The target is a bacterial transcriptional regulator of the BolA family. Its site combines a helical face, bearing arginines and hydrophobic side chains, with a neighbouring β-strand.

Target sequence: MGKTSDRMAVKLTEALSPVRLEIQDDSDKHKGHSGAREGGESHFSVTVVSHAFEGLSRVARQRLVNAALREELIEQIHALSMTTLTPAEAEKA

Starting minibinder, 75 residues: SPEDFKPLLTKEELEEIAKKFNVEIKQGPFPLEGWVQIRIYFPEKGLLEGPLFKNDMSPEDVIEIIEDFIKLIKQ

Modelled complex:
Amino acid sequence: MGKTSDRMAVKLTEALSPVRLEIQDDSDKHKGHSGAREGGESHFSVTVVSHAFEGLSRVARQRLVNAALREELIEQIHALSMTTLTPAEAEKA
Amino acid sequence: SPEDFKPLLTKEELEEIAKKFNVEIKQGPFPLEGWVQIRIYFPEKGLLEGPLFKNDMSPEDVIEIIEDFIKLIKQ
Repeated sequence: MGKTSDRMAVKLTEALSPVRLEIQDDSDKHKGHSGAREGGESHFSVTVVSHAFEGLSRVARQRLVNAALREELIEQIHALSMTTLTPAEAEKA
Repeated sequence: SPEDFKPLLTKEELEEIAKKFNVEIKQGPFPLEGWVQIRIYFPEKGLLEGPLFKNDMSPEDVIEIIEDFIKLIKQ
């Protein structure tokens, strides 16, 4: 039930229709908030591959991801690293 | 020590954001290699640990992302 990661997957899918979506819980309980020990779902890395990023700057892509995850950022996520790629960019990797 | 990391923004840049949006803002190292953390303290919501930034990002992009984040949270 990684409930936060499940919510993130739903919200990113609804907002961005990704062709590939990877969400990794990277929680490390030392990260600035020793009191935030709610089952370890506070630090995430996401990879989002989506046509929605075509023509968008890095900043604009991050804006879309942050907007999609606003509630989770307020309530649970303490640190979010993201990789935001178009399908063409992901194929070159 | 935290004091030895290379900041992405100057103290003046951080202070300008803090004044503009009525937040407290601090920049510090993050144990994930290659990332910098910006912590933002909102008067009405308390501490939210802010976004992480790759250490190769330009100050202009970092400022824009921070300001977008603050506006998003304050809605």

At the outset, the binder's second helix lies against target V59, Q62, N66, A67, R70, L73 and I74, and its E64 and D68 form salt bridges with target R63. Binder E49 and L52, both in strands, rest on target H78 and S81 respectively.

All structures and binding changes here are computed predictions, not laboratory measurements. Each round makes substitutions in the template, the best binder so far, and is judged against it.

## Round 1: F30N

In comparison to the template, the binder carrying F30N shows essentially no change in predicted affinity. Neither side chain keeps a contact from this loop, although neighbouring binder P31 now meets target H30. F30 stays.

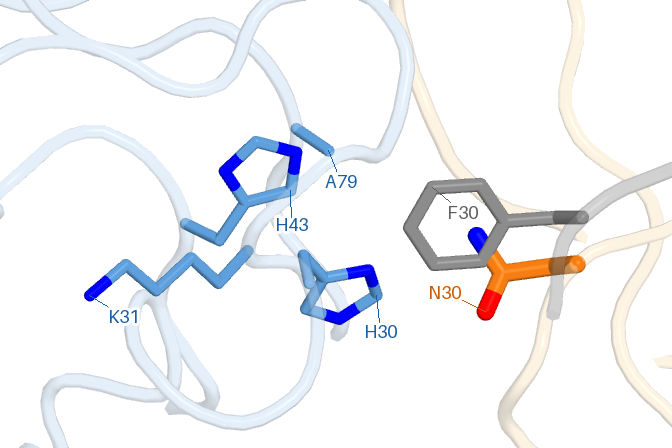
F30N, with the old side chain in gray, the new in orange, and target H30, K31, H43 and A79 in blue. These views use one predicted model apiece and draw its polar contacts as dashes; only those that persist from model to model count as bonds in the text.

## Round 2: W35Y

What W35Y produces is about the same modelled binding. The tryptophan, in the binder's second strand, only grazes target M82, so little seems lost when the smaller tyrosine makes no lasting contact. W35 is retained.

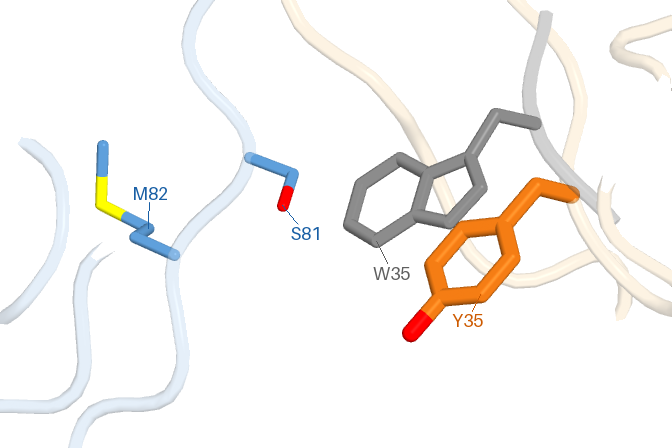
W35Y beside target S81 and M82.

## Round 3: P31R

Modelling P31R suggests far poorer binding, and it is dropped. The loop proline has no stable target contact, yet the variant cannot be placed reliably. Contacts do not explain this; proline's restricted backbone may help shape the loop.

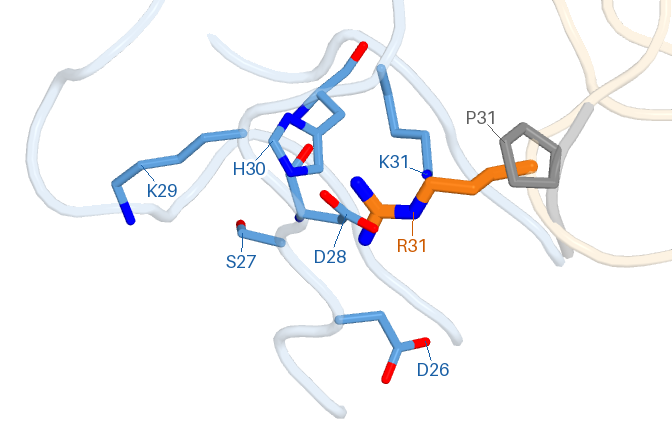
P31R laid onto the template's pose, near target residues D26 to K31.

## Round 4: D68R/I73L

The D68R/I73L form is predicted to grip the target far less tightly, and is discarded. In the binder's second helix, D68 pairs with target R63 and I73 lies against target I74. The variant has no dependable pose. Repulsion between arginines is plausible, but this round cannot separate the substitutions.

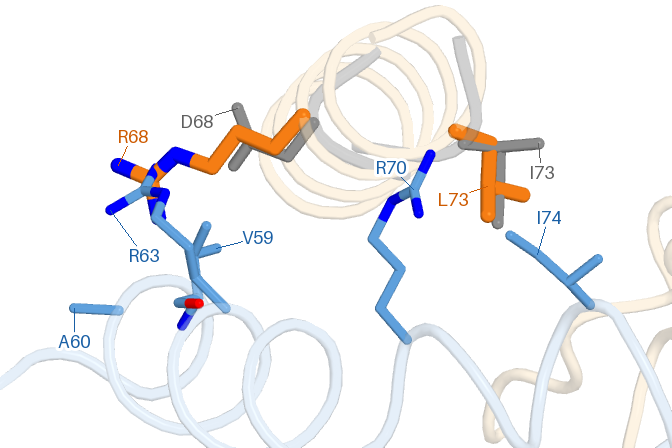
D68R/I73L laid onto the template's pose, with target V59, R63, R70 and I74.

## Round 5: I65G

Compared with the template, the binder carrying I65G shows a large gain in predicted affinity. The isoleucine, in the second helix, presses on target V59 and Q62, whereas glycine only brushes V59. Contacts appear elsewhere: binder L52 makes a backbone hydrogen bond to target Q62, binder D68 packs against target R63, and binder P31 meets target H30.

Glycine usually destabilizes a helix, but removing a branched side chain may let the surrounding surfaces settle together. I65G is carried forward.

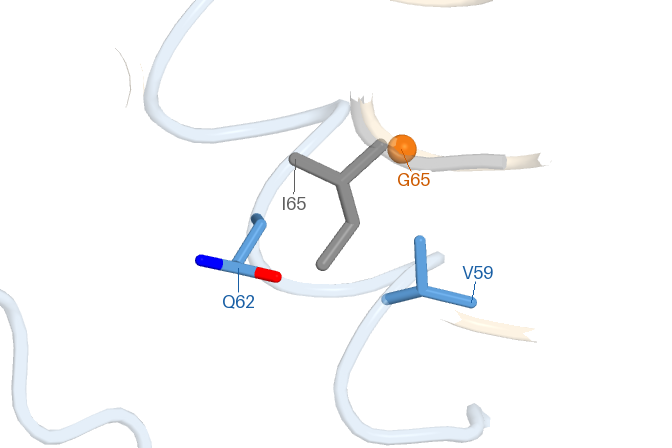
I65G opposite target V59 and Q62.

## Round 6: E49V/D68M

What E49V/D68M produces is much weaker computed binding, so neither substitution is kept. In the template, E49 of the third strand hydrogen-bonds to target H33 and lies against both it and target H78, while binder D68 pairs with target R63. Hydrophobic replacements cannot make these polar bonds, and no reliable pose emerges. Either substitution could be responsible.

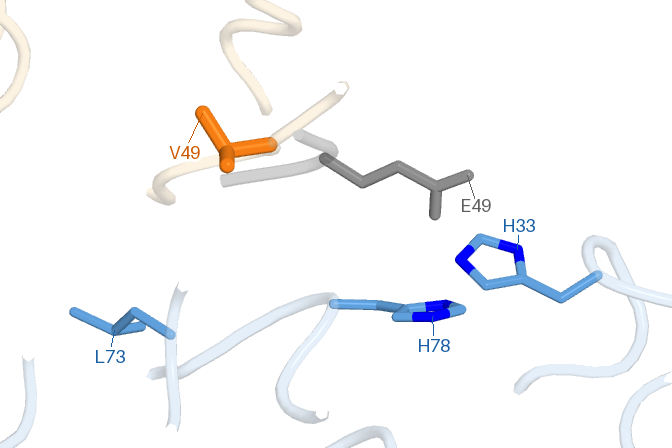
E49V laid onto the template's pose, with target H33, L73 and H78.

## Round 7: I73L

Modelling I73L alone suggests poorer binding. Leucine preserves the contact with target I74, but the backbone hydrogen bond to target R70 disappears. Moving the side chain's branch point may shift the end of the binder's helix. Isoleucine stays.

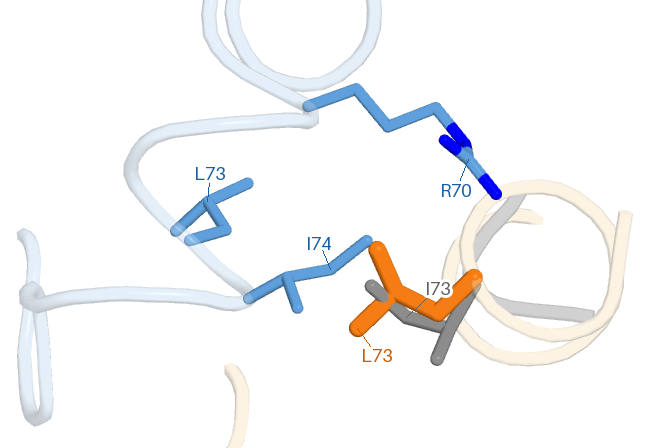
Binder I73L near target R70, L73 and I74.

## Round 8: G50S

The G50S form is expected to grip the target more tightly. This loop glycine already shares a backbone-to-backbone hydrogen bond with target H78. Serine keeps it, adds another with target L80, and packs against target I77 and H78. A small side chain may steady the loop alongside the target's strand. G50S joins the template.

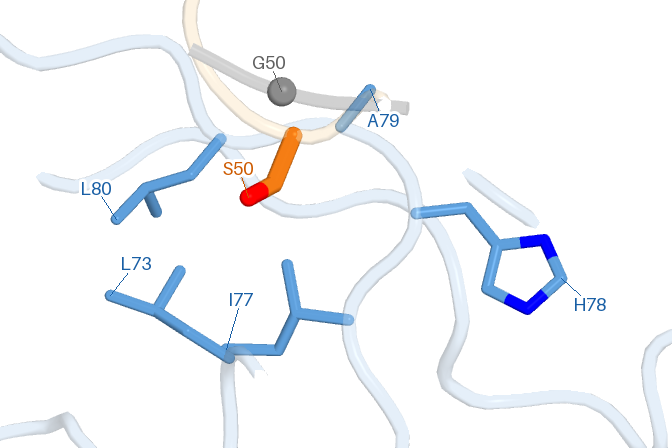
G50S alongside target I77, H78, A79 and L80.

## Round 9: E64Q

Relative to the template, the binder carrying E64Q shows little change in predicted affinity. Glutamine maintains this helix position's packing against target V59 but loses the salt bridge to target R63. That bridge appears dispensable while binder D68 is present. E64 remains.

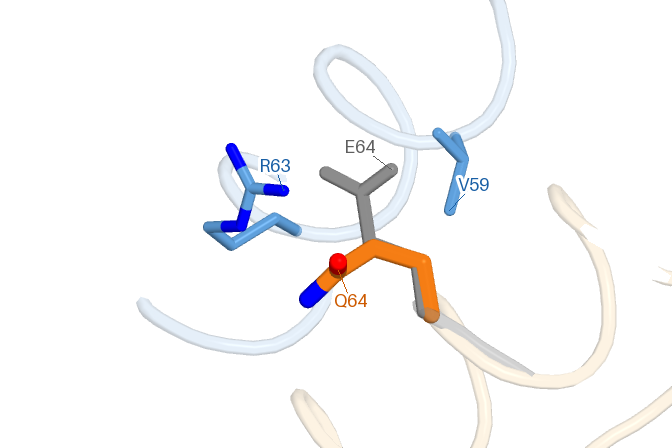
E64Q with target V59 and R63.

## Round 10: D68N

What D68N produces is far weaker predicted binding, and it is rejected. Aspartate both packs against target R63 and pairs with its charge; with asparagine, the binder has no trustworthy placement. Because the two side chains are nearly the same size, the negative charge probably matters.

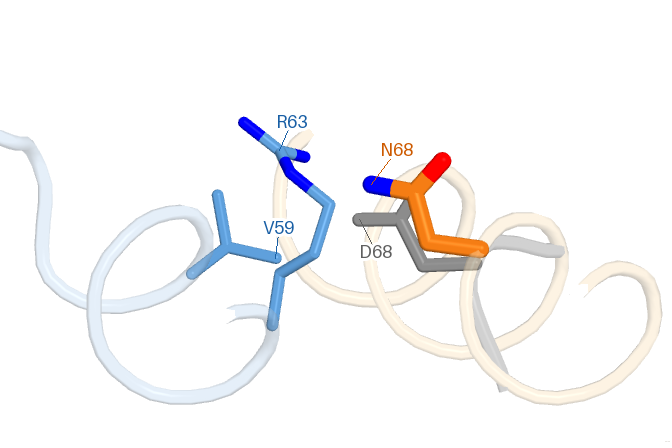
D68N laid onto the template's pose, with target V59 and R63.

## Round 11: D68E

Modelling D68E suggests poorer binding. Glutamate still touches target R63 but forms no salt bridge, and binder E64 loses its own bridge to that arginine. Charge alone seems insufficient: an extra methylene may put the carboxylate out of position. D68 stays.

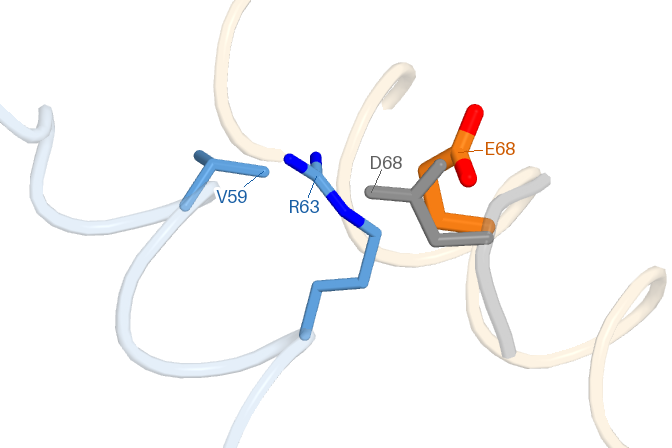
D68E facing target V59 and R63.

## Round 12: L32T

The L32T form is predicted to grip the target about as tightly. This binder loop position trades a glancing contact with target S81 for an equally faint one with target H30. The template is unchanged.

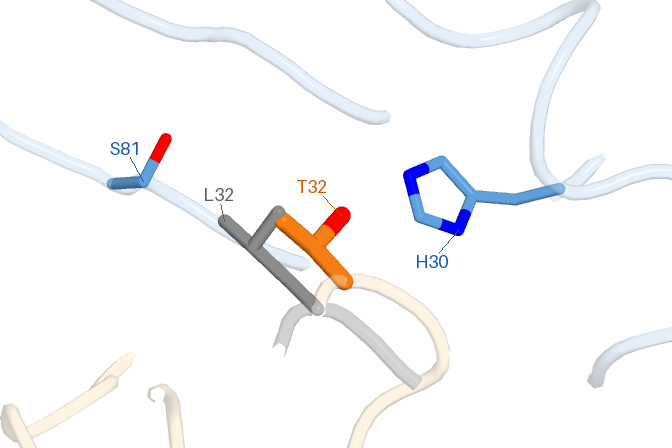
L32T with target H30 and S81.

## Round 13: L32E/E49T

In comparison to the template, the binder carrying L32E/E49T shows a gain in computed affinity. Binder L32 scarcely reached target S81, and E32 now sits near the like charge of target D26. Binder E49 packed against target H78, whereas T49 only skims target L73, I77 and H78.

Binder S50 gains a hydrogen bond to target H78 but loses its packing with I77 and its backbone bond with L80. Binder L52 gains contact with target A79, while binder L48 leaves target I74. These mixed changes do not clearly explain the gain, and neither substitution can be credited alone. Both are carried forward.

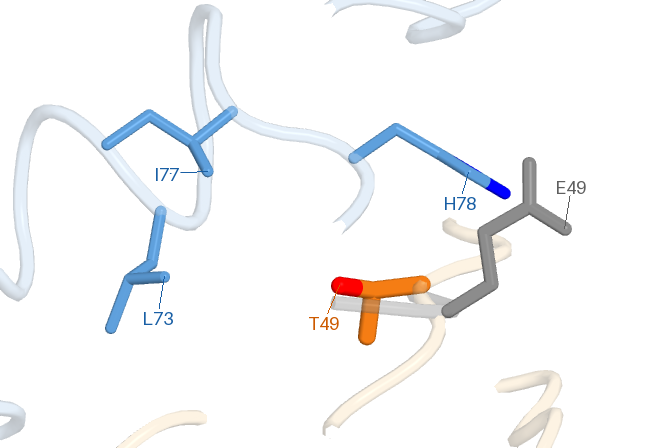
E49T near target L73, I77 and H78.

## Round 14: L72E

What L72E produces is weaker modelled binding. Near the end of the binder's second helix, leucine lies across target N66, A67 and R70. Glutamate retains the latter two contacts and the backbone hydrogen bond to R70, but loses N66 and forms no salt bridge. Although binder M57 gains packing against target R58, hydrophobic bulk at position 72 seems more valuable. L72 is retained.

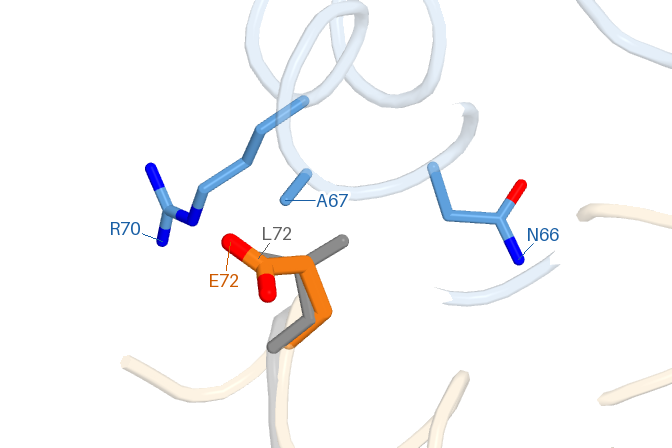
L72E against target N66, A67 and R70.

## Round 15: M57W

Modelling M57W suggests roughly unchanged binding. The loop methionine only grazes target R58, V59 and Q62, while tryptophan packs against them. Binder L48 gains a backbone hydrogen bond to target H78 as binder S50 loses a hydrogen bond to that residue. The changes may offset each other, and M57 stays.

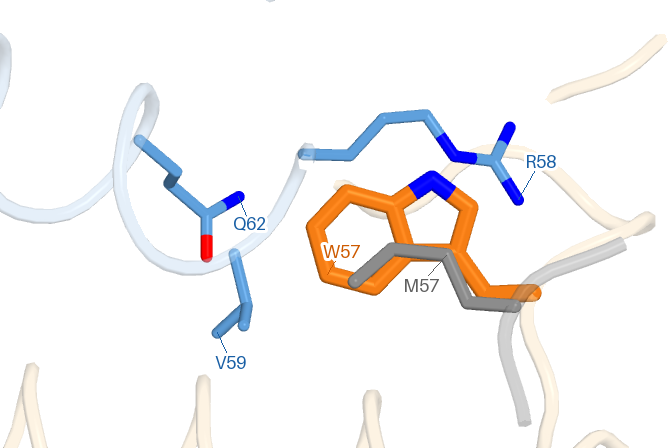
M57W beside target R58, V59 and Q62.

## Round 16: F30N/K74W

The F30N/K74W form is expected to grip the target less tightly, and is set aside. Binder F30 now rests on target H43 and A79, whereas asparagine merely brushes target H30. At binder helix position 74, both side chains hardly reach target R70. Losing aromatic packing that was absent in round 1 could explain the different outcome, but K74W may also contribute.

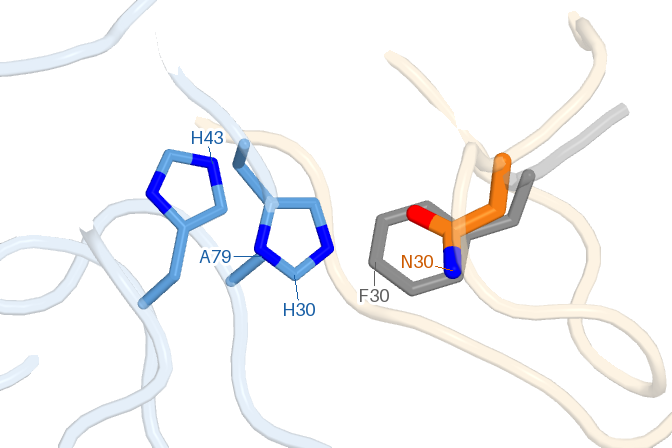
F30N with target H30, H43 and A79.

## Round 17: R39K

Compared with the template, the binder carrying R39K shows about the same predicted affinity. Arginine in the second strand has only marginal contact with target H78, and lysine has none that persists, suggesting a peripheral position. R39 remains.

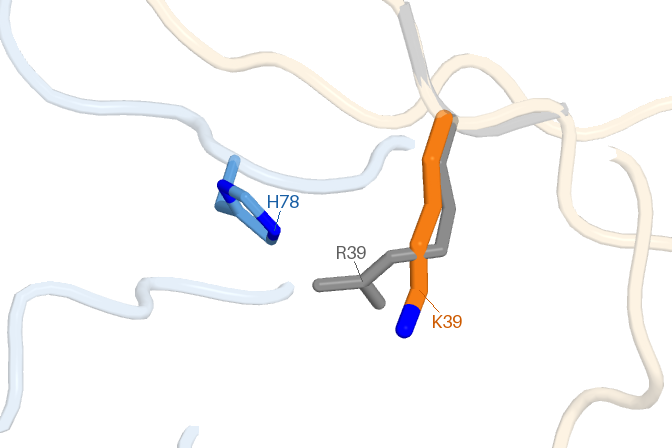
R39K near target H78.

## Round 18: L52M/D56E

What L52M/D56E produces is weaker predicted binding. Leucine in the binder's fourth strand covers target A79, L80 and S81, and methionine loses A79. Binder loop residue D56 forms a salt bridge with target R58, which glutamate scarcely touches. Either loss could matter, despite new packing of binder L48 and M57 against target H78 and R58 respectively. Neither substitution is kept.

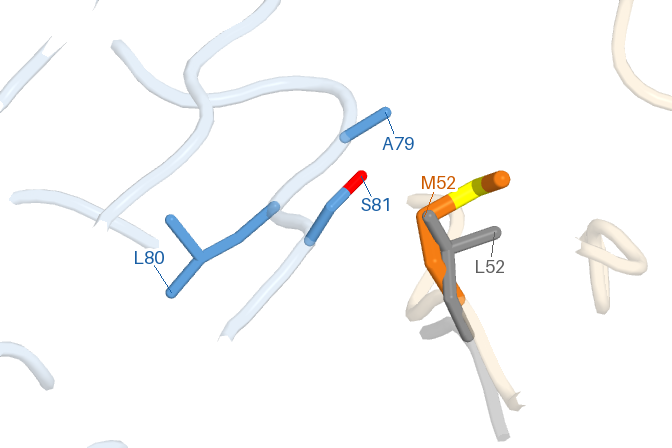
L52M against target A79, L80 and S81.

## The final design

The best design carries L32E/E49T/G50S/I65G. It is predicted to bind far better than the starting binder, with a confidently modelled interface.

Final sequence: SPEDFKPLLTKEELEEIAKKFNVEIKQGPFPEEGWVQIRIYFPEKGLLTSPLFKNDMSPEDVIEGIEDFIKLIKQ

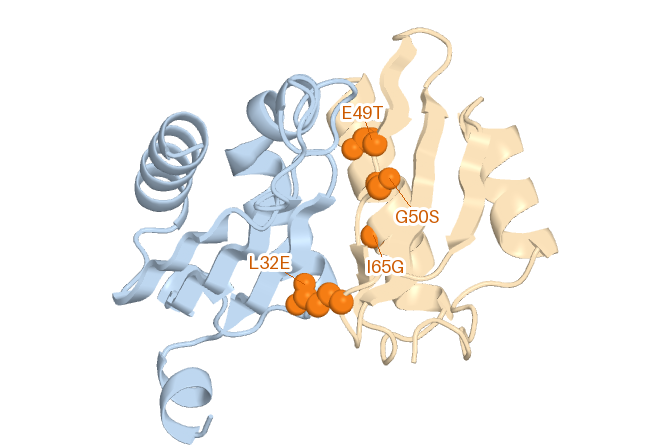
The final complex, with the target in pale blue, the binder in pale orange, and side chains that differ from the start as orange spheres.

## What this target wants

Along the target's helical face, the predictions favor aspartate at binder position 68 to pair with target R63, and glycine over isoleucine at 65, opposite target V59. They also favor leucine at 72, across target N66, A67 and R70, and isoleucine at 73, against target I74. Both make backbone hydrogen bonds to target R70.

Around the target's strands, they favor serine at binder position 50, hydrogen-bonded to target H78. Binder L52 against target A79 to S81, binder F30 against target H43 and A79, and binder D56 paired with target R58 all seem worth preserving, although that evidence comes from paired substitutions. Binder E32 and T49 are likewise supported only together.

The predictions argue against neutralizing or lengthening binder D68, or placing glutamate at 72, leucine at 73 or arginine at 31. They are largely indifferent to the substitutions tried at binder positions 35, 39, 57 and 64. At this site, the precise fit of a side chain appears to count for more than added bulk.